# Side-chain swaps in a nanobody against a Bacillota GTP-binding protein

The nanobody covered a strand of a GTP-binding protein from Bacillota, together with the loop that follows it, neighbouring loops and part of a helix. All structures and binding effects described here were computed, and however reasonable they seem, none was measured.

Target sequence: RHHHHDHGEDCTCGCHDHEHHHHHHADEVFTSWGMETIVPVTRDQLEDILKRLADTKEFGDVLRAKGMLPTENPGEWLYFDLVPQQYEIRQGRPDYTGKVCVIGASLKEEELNSLFGRG

Starting nanobody: QVQLQESGGGLVQAGGSLRLSCAKSGRTYRTYAMGWFRQAPGKEREFVAAINWINDRTNYADSVKGRFTILRDKGMNTAYLQMNSLEPEDTAVYYCAASAKRDGGSRIEAFWGQGTQVTVSS

Folding the sequences together gives this model.
Amino acid sequence: RHHHHDHGEDCTCGCHDHEHHHHHHADEVFTSWGMETIVPVTRDQLEDILKRLADTKEFGDVLRAKGMLPTENPGEWLYFDLVPQQYEIRQGRPDYTGKVCVIGASLKEEELNSLFGRG
Amino acid sequence: QVQLQESGGGLVQAGGSLRLSCAKSGRTYRTYAMGWFRQAPGKEREFVAAINWINDRTNYADSVKGRFTILRDKGMNTAYLQMNSLEPEDTAVYYCAASAKRDGGSRIEAFWGQGTQVTVSS
Repeated sequence: RHHHHDHGEDCTCGCHDHEHHHHHHADEVFTSWGMETIVPVTRDQLEDILKRLADTKEFGDVLRAKGMLPTENPGEWLYFDLVPQQYEIRQGRPDYTGKVCVIGASLKEEELNSLFGRG
Repeated sequence: QVQLQESGGGLVQAGGSLRLSCAKSGRTYRTYAMGWFRQAPGKEREFVAAINWINDRTNYADSVKGRFTILRDKGMNTAYLQMNSLEPEDTAVYYCAASAKRDGGSRIEAFWGQGTQVTVSS
């Protein structure tokens, strides 16, 4: 498998470009999906979203995801980082909009839109 | 692209009411949500209310529950914020926001209005 070093276009949400710099016989093509959202999330909703991302292939082969999302409480935003089978959620500072980035192979963009866009 | 045209702000006495409007343009963008944020001097911008354009679910900040109601008019692609029982603490610039995706695109993007001042005097 081989990787391309110029992954800047593959992630536009501030995720680190990899990343992989991995390398190999037949390449998987890694892409990114991202969104900005204004709809708040509860911690329980985010836990459910992240379990589905980390533990299934419902959305493609997810390699990592990260983001920050508003809640209904003005001083509280939820930040997350995810890799296969693992994720972390932490409280963090408010920002302008919610932002999510997912990096992986064969990403199912409409399913990701529905997963995160429905709050 | 997408423009959000806000109106309805102004000066009102405590206990009074105002109704904010936000019309979204951009026929090639499908609306996913619209809502309102506000920013008082010296404070961070905070969430006020949102309505999910797909399923009509609403969300409200705890500080406005029971006093503010978010409504929409699908035909006019417009959101409204009915603000009742206004208090001096509601004084802020109110920003309309929308989440929308361009037809044929893959990204849901956020768009913001210019803001409208609401001032509640005691």

Residues are numbered sequentially along each chain, without an antibody numbering scheme. Initially, the binder's CDR3 lay along target M35 to I38, while its framework reached target E72, P74 and Y96. Each candidate was built on and compared with the reference, the best design up to that point.

## G35->P

G35->P in CDR1 scored far below the starting design. The glycine had only grazed target I38, and with proline no reliable complex was predicted. Proline restricts the backbone and lacks an amide hydrogen, so it may have distorted the nanobody's own strand.

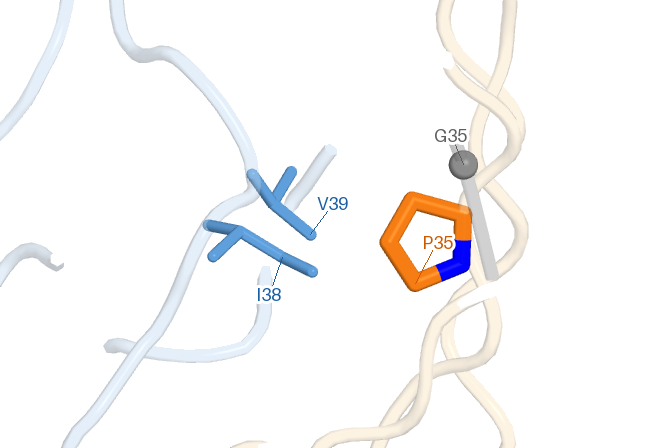
G35->P near target I38 and V39, with the old side chain in gray, the new one in orange and target residues in blue. These views use one predicted model apiece and draw its polar contacts as dashes; the discussion ignores those that don't recur across predictions.

## N59->D

The CDR2 swap N59->D scored below the reference. Asparagine had rested against target P40 and E72 and hydrogen-bonded to the latter. Aspartate kept the P40 contact but placed a negative charge beside E72, making repulsion the likely cost.

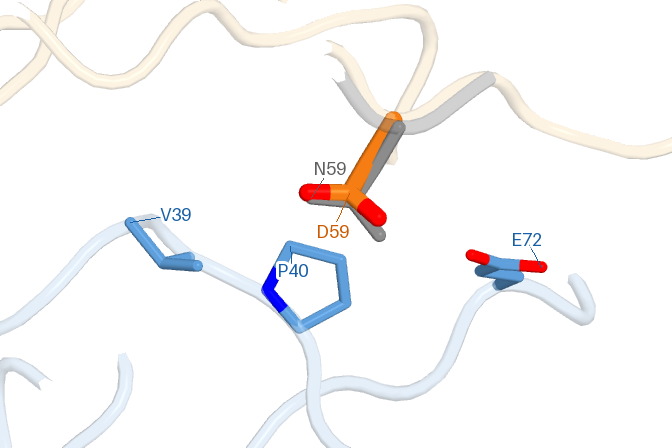
N59->D with target V39, P40 and E72.

## A97->K

With A97->K in CDR3, the candidate fell below the reference. Alanine had packed against target I38. The lysine variant adopted a different pose, contacting target Y96, with a backbone hydrogen bond, and approaching the like charge of target K99. The original site probably could not house a long, charged side chain.

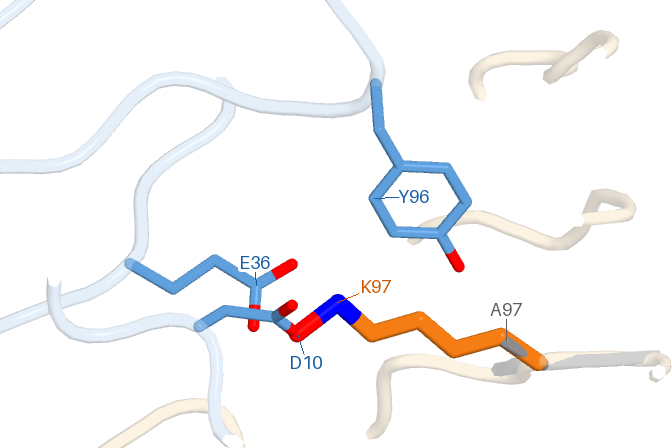
A97->K with target D10, E36 and Y96, the old binder superimposed on the new pose.

## N52->L/S99->Q

Together, N52->L in CDR2 and S99->Q in CDR3 scored far above the reference, and both were carried forward. Serine had hydrogen-bonded to the backbone of target I38. Glutamine bonded to the backbone of target E36, I38 and V39 and to T37, and also packed against T37 and I38. Leucine, like the asparagine before it, only skimmed target G117 and R118, adding a faint contact with V39.

Elsewhere, binder A33 lost its packing against target I38, and binder W112 traded packing for a hydrogen bond at target T97. Glutamine's longer polar reach was a plausible source of the gain, but neither swap was tested alone.

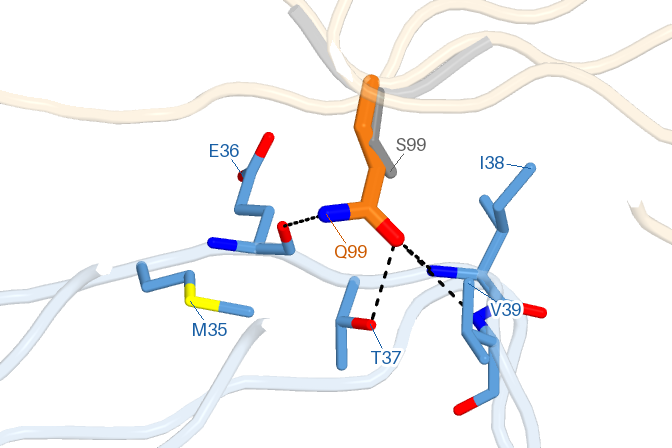
S99->Q beside the target segment from M35 to V39.

## R107->M

R107->M in CDR3 scored above the reference and was kept. Arginine had made only glancing contact with target G34 and E109, whereas methionine lay along target G34, M35 and E36. A flexible, nonpolar chain apparently suited this face of the strand. Binder K101 also gained a salt bridge with target E109.

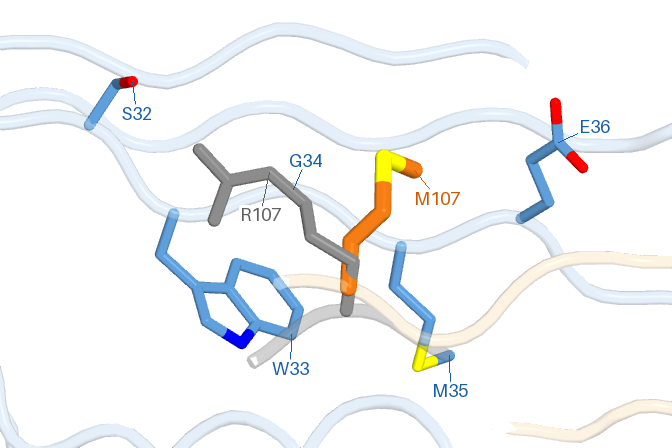
R107->M beside the target segment from S32 to E36.

## I108->R

The candidate carrying I108->R in CDR3 scored above the reference and replaced it. Arginine preserved isoleucine's packing against target M35 and its backbone-to-backbone hydrogen bond with E36, but lost the contact with target N113.

Farther away, binder E44 and K65 gained salt bridges with target R93 and E72, respectively, and binder I54 met target G119. Binder Q99 lost its contacts with target I38, and binder K101 its bridge to target E109. Since arginine added no contact of its own, the benefit may have come from an adjustment across the interface.

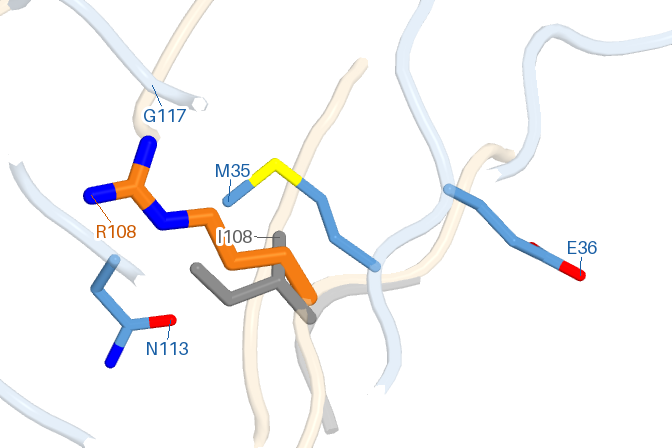
I108->R with target M35, E36, N113 and G117.

## A97->D

A97->D put the candidate far below the reference. Alanine had sat against target I38, and with aspartate the nanobody could not be placed with confidence. Taken with the lysine result, this suggested that the hydrophobic site tolerated neither charge well.

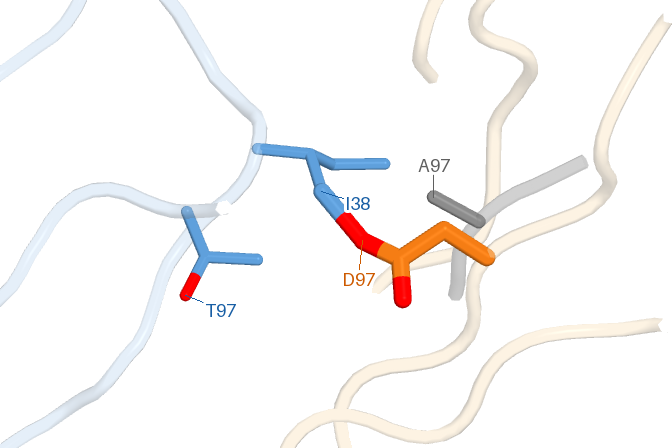
A97->D with target I38 and T97.

## N59->Y

N59->Y scored about level with the reference and was not adopted. Tyrosine kept the packing against target P40, gave up the hydrogen bond to E72 and added contact with V39. The extra packing may have offset the lost bond, and unlike aspartate, tyrosine brought no negative charge.

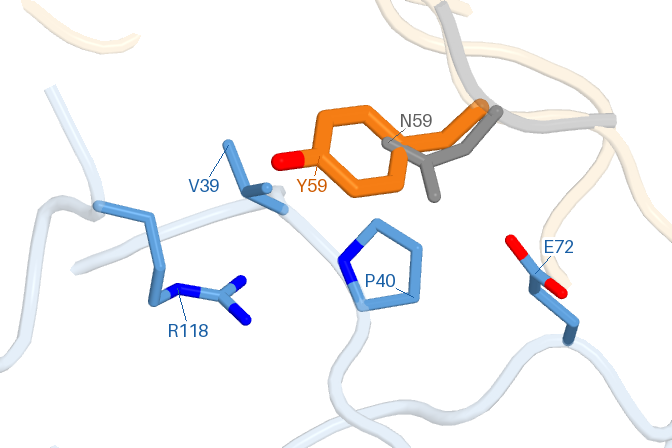
N59->Y with target V39, P40, E72 and R118.

## G35->P/S106->I

Pairing G35->P with the CDR3 swap S106->I gave a score far below the reference. The glycine had brushed target I38 and the serine had no consistent partner. No dependable pose emerged for the variant. Proline had caused the same problem in the starting design and was the likelier cause, leaving the effect of isoleucine unresolved.

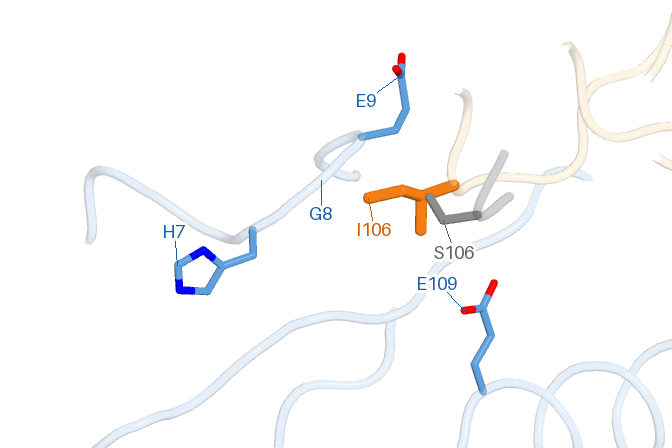
S106->I with target H7, G8, E9 and E109.

## N55->G/R108->A

N55->G in CDR2, combined with R108->A, scored far below the reference. Position 55 had no stable target contact before or after. Alanine retained the backbone bond with target E36 but no longer packed against M35, and binder I54 lost contact with target G119. Shortening residue 108 probably mattered, although glycine could also have loosened CDR2.

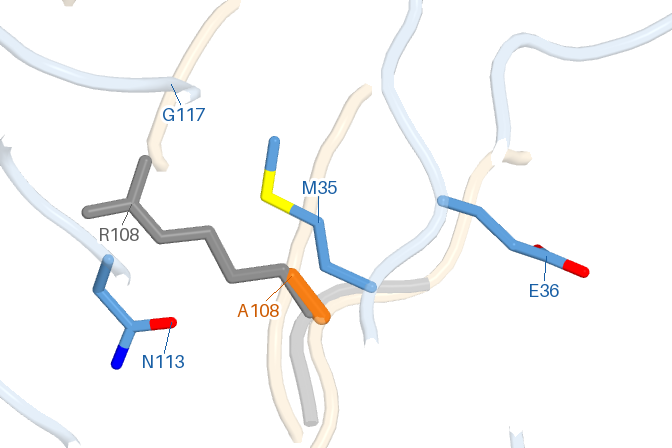
R108->A with target M35, E36, N113 and G117.

## Q99->D/E109->T

The CDR3 pair Q99->D/E109->T scored below the reference. Aspartate still packed against and bonded to target T37, but its bond to the target backbone moved from E36 to I38. Binder residue 109 remained marginal to target E36.

Binder M107 lost packing against target E36, as did binder A110 against target T97. New backbone bonds from binder S106 to target W33 and N113, and packing of binder N59 against target E72, did not compensate. A shorter, acidic residue 99 may have suited the strand less well, though the swaps were not separated.

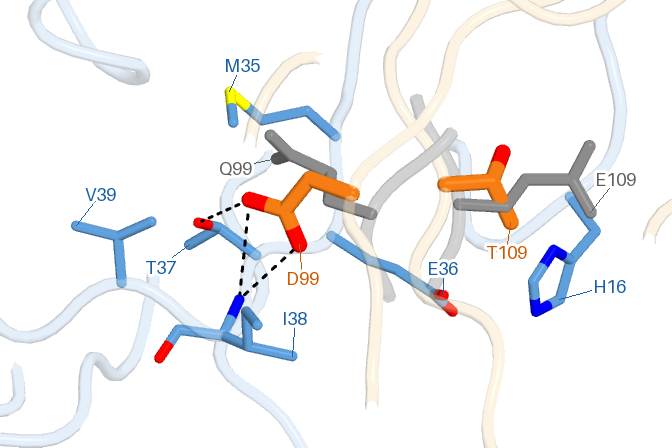
Q99->D/E109->T with target H16 and M35 to V39.

## E109->Q

E109->Q left the score essentially unchanged, and the reference stood. Glutamate and glutamine both made only slight contact with target E36, suggesting that charge at this binder position mattered little.

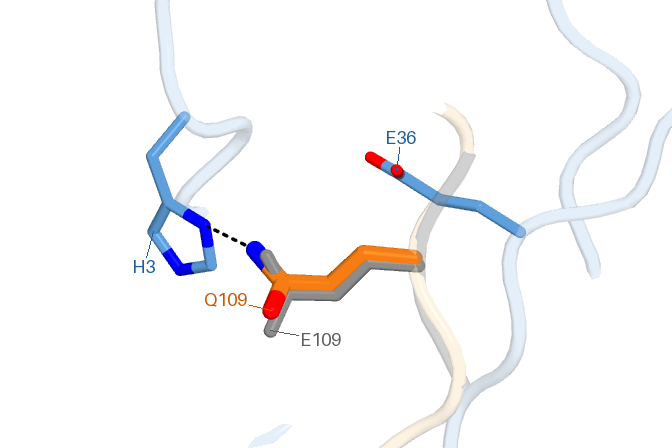
E109->Q with target H3 and E36.

## R108->H

With R108->H, the score dropped far below the reference. Histidine kept both the packing against target M35 and the backbone bond with E36. Binder I54 lost target G119, while binder Y32 gained packing and a hydrogen bond at target G117, and binder Q99 regained its bond to the target I38 backbone. These contacts did not explain so large a drop.

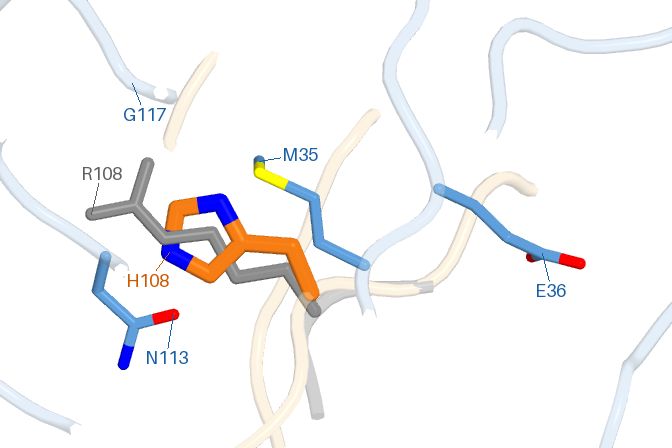
R108->H with target M35, E36, N113 and G117.

## R108->M

R108->M scored below the reference. Methionine made the same contacts as arginine with target M35 and E36, while binder Q99 shifted its bond from the backbone of target E36 to that of I38. As isoleucine and histidine had also trailed arginine, its length and positive charge may have helped, although it formed no salt bridge with the target.

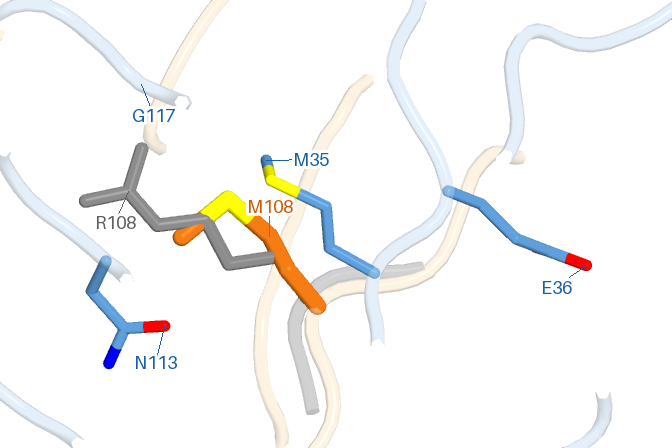
R108->M with target M35, E36, N113 and G117.

## M34->H/L52->Q

M34->H in CDR1 with L52->Q in CDR2 scored on a par with the reference, and neither was kept. Residue 34 stayed at the fringe of target I38, and glutamine packed against target V39, as leucine did by this stage. Binder N59 gained packing against target E72, while binder E44 and I54 lost theirs against target P94 and G119. Position 52 therefore seemed not to require a hydrophobic residue, unless the swaps offset each other.

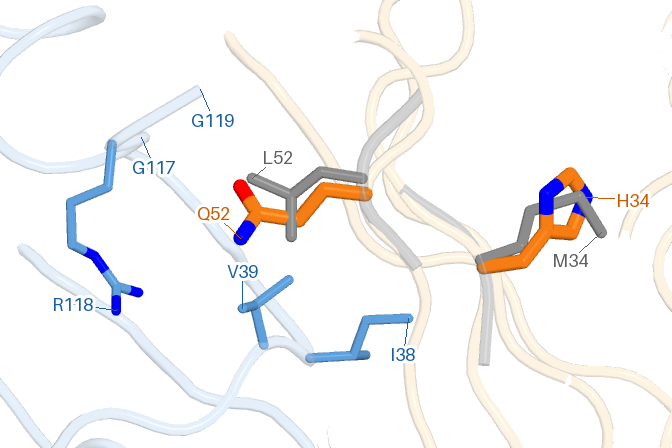
M34->H/L52->Q with target I38, V39, G117, R118 and G119.

## N52->L/S99->Q/R107->M/I108->R

The best design overall combined N52->L/S99->Q/R107->M/I108->R. It scored far above the starting nanobody, and its interface was predicted with confidence.

Final nanobody: QVQLQESGGGLVQAGGSLRLSCAKSGRTYRTYAMGWFRQAPGKEREFVAAILWINDRTNYADSVKGRFTILRDKGMNTAYLQMNSLEPEDTAVYYCAAQAKRDGGSMREAFWGQGTQVTVSS

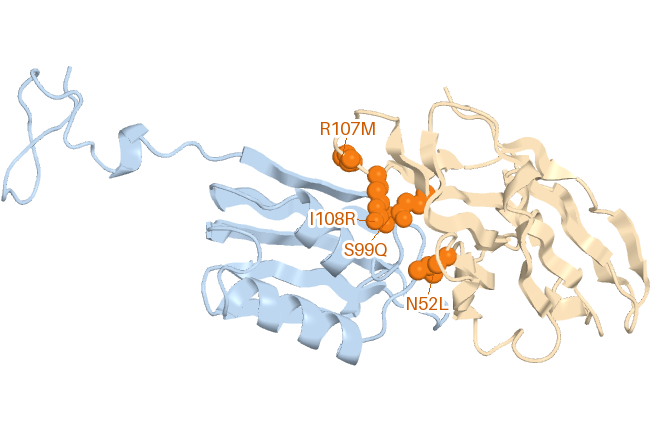
The whole final complex, with the target in pale blue, the binder in pale orange and the side chains that differ from the start as orange spheres.

## What the predictions favored

The predictions favored a CDR3 fitted closely to the target strand from G34 to T37. Binder position 107 did better with nonpolar methionine, and position 108 did best with arginine over target M35, while the backbones of binder residues 108 and 110 bonded to target E36. At binder position 99, the preferred designs had glutamine, a long, neutral hydrogen-bonding residue, though it was only ever changed alongside another swap.

Around the strand, small binder A97 and aromatic F37 packed against target I38, and binder F47 and N59 covered target P40, with either asparagine or tyrosine acceptable at 59. Binder E44 and K65 paired with target R93 and E72, and binder R45 and W112 met target Y96; these framework contacts were not tested by swaps. Binder positions 34, 52 and 109 appeared tolerant of the few changes tried.

For predicted binding, the binder changes to avoid were proline at 35, a charged residue at 97, an acid at 59 beside target E72, and replacement of arginine at 108.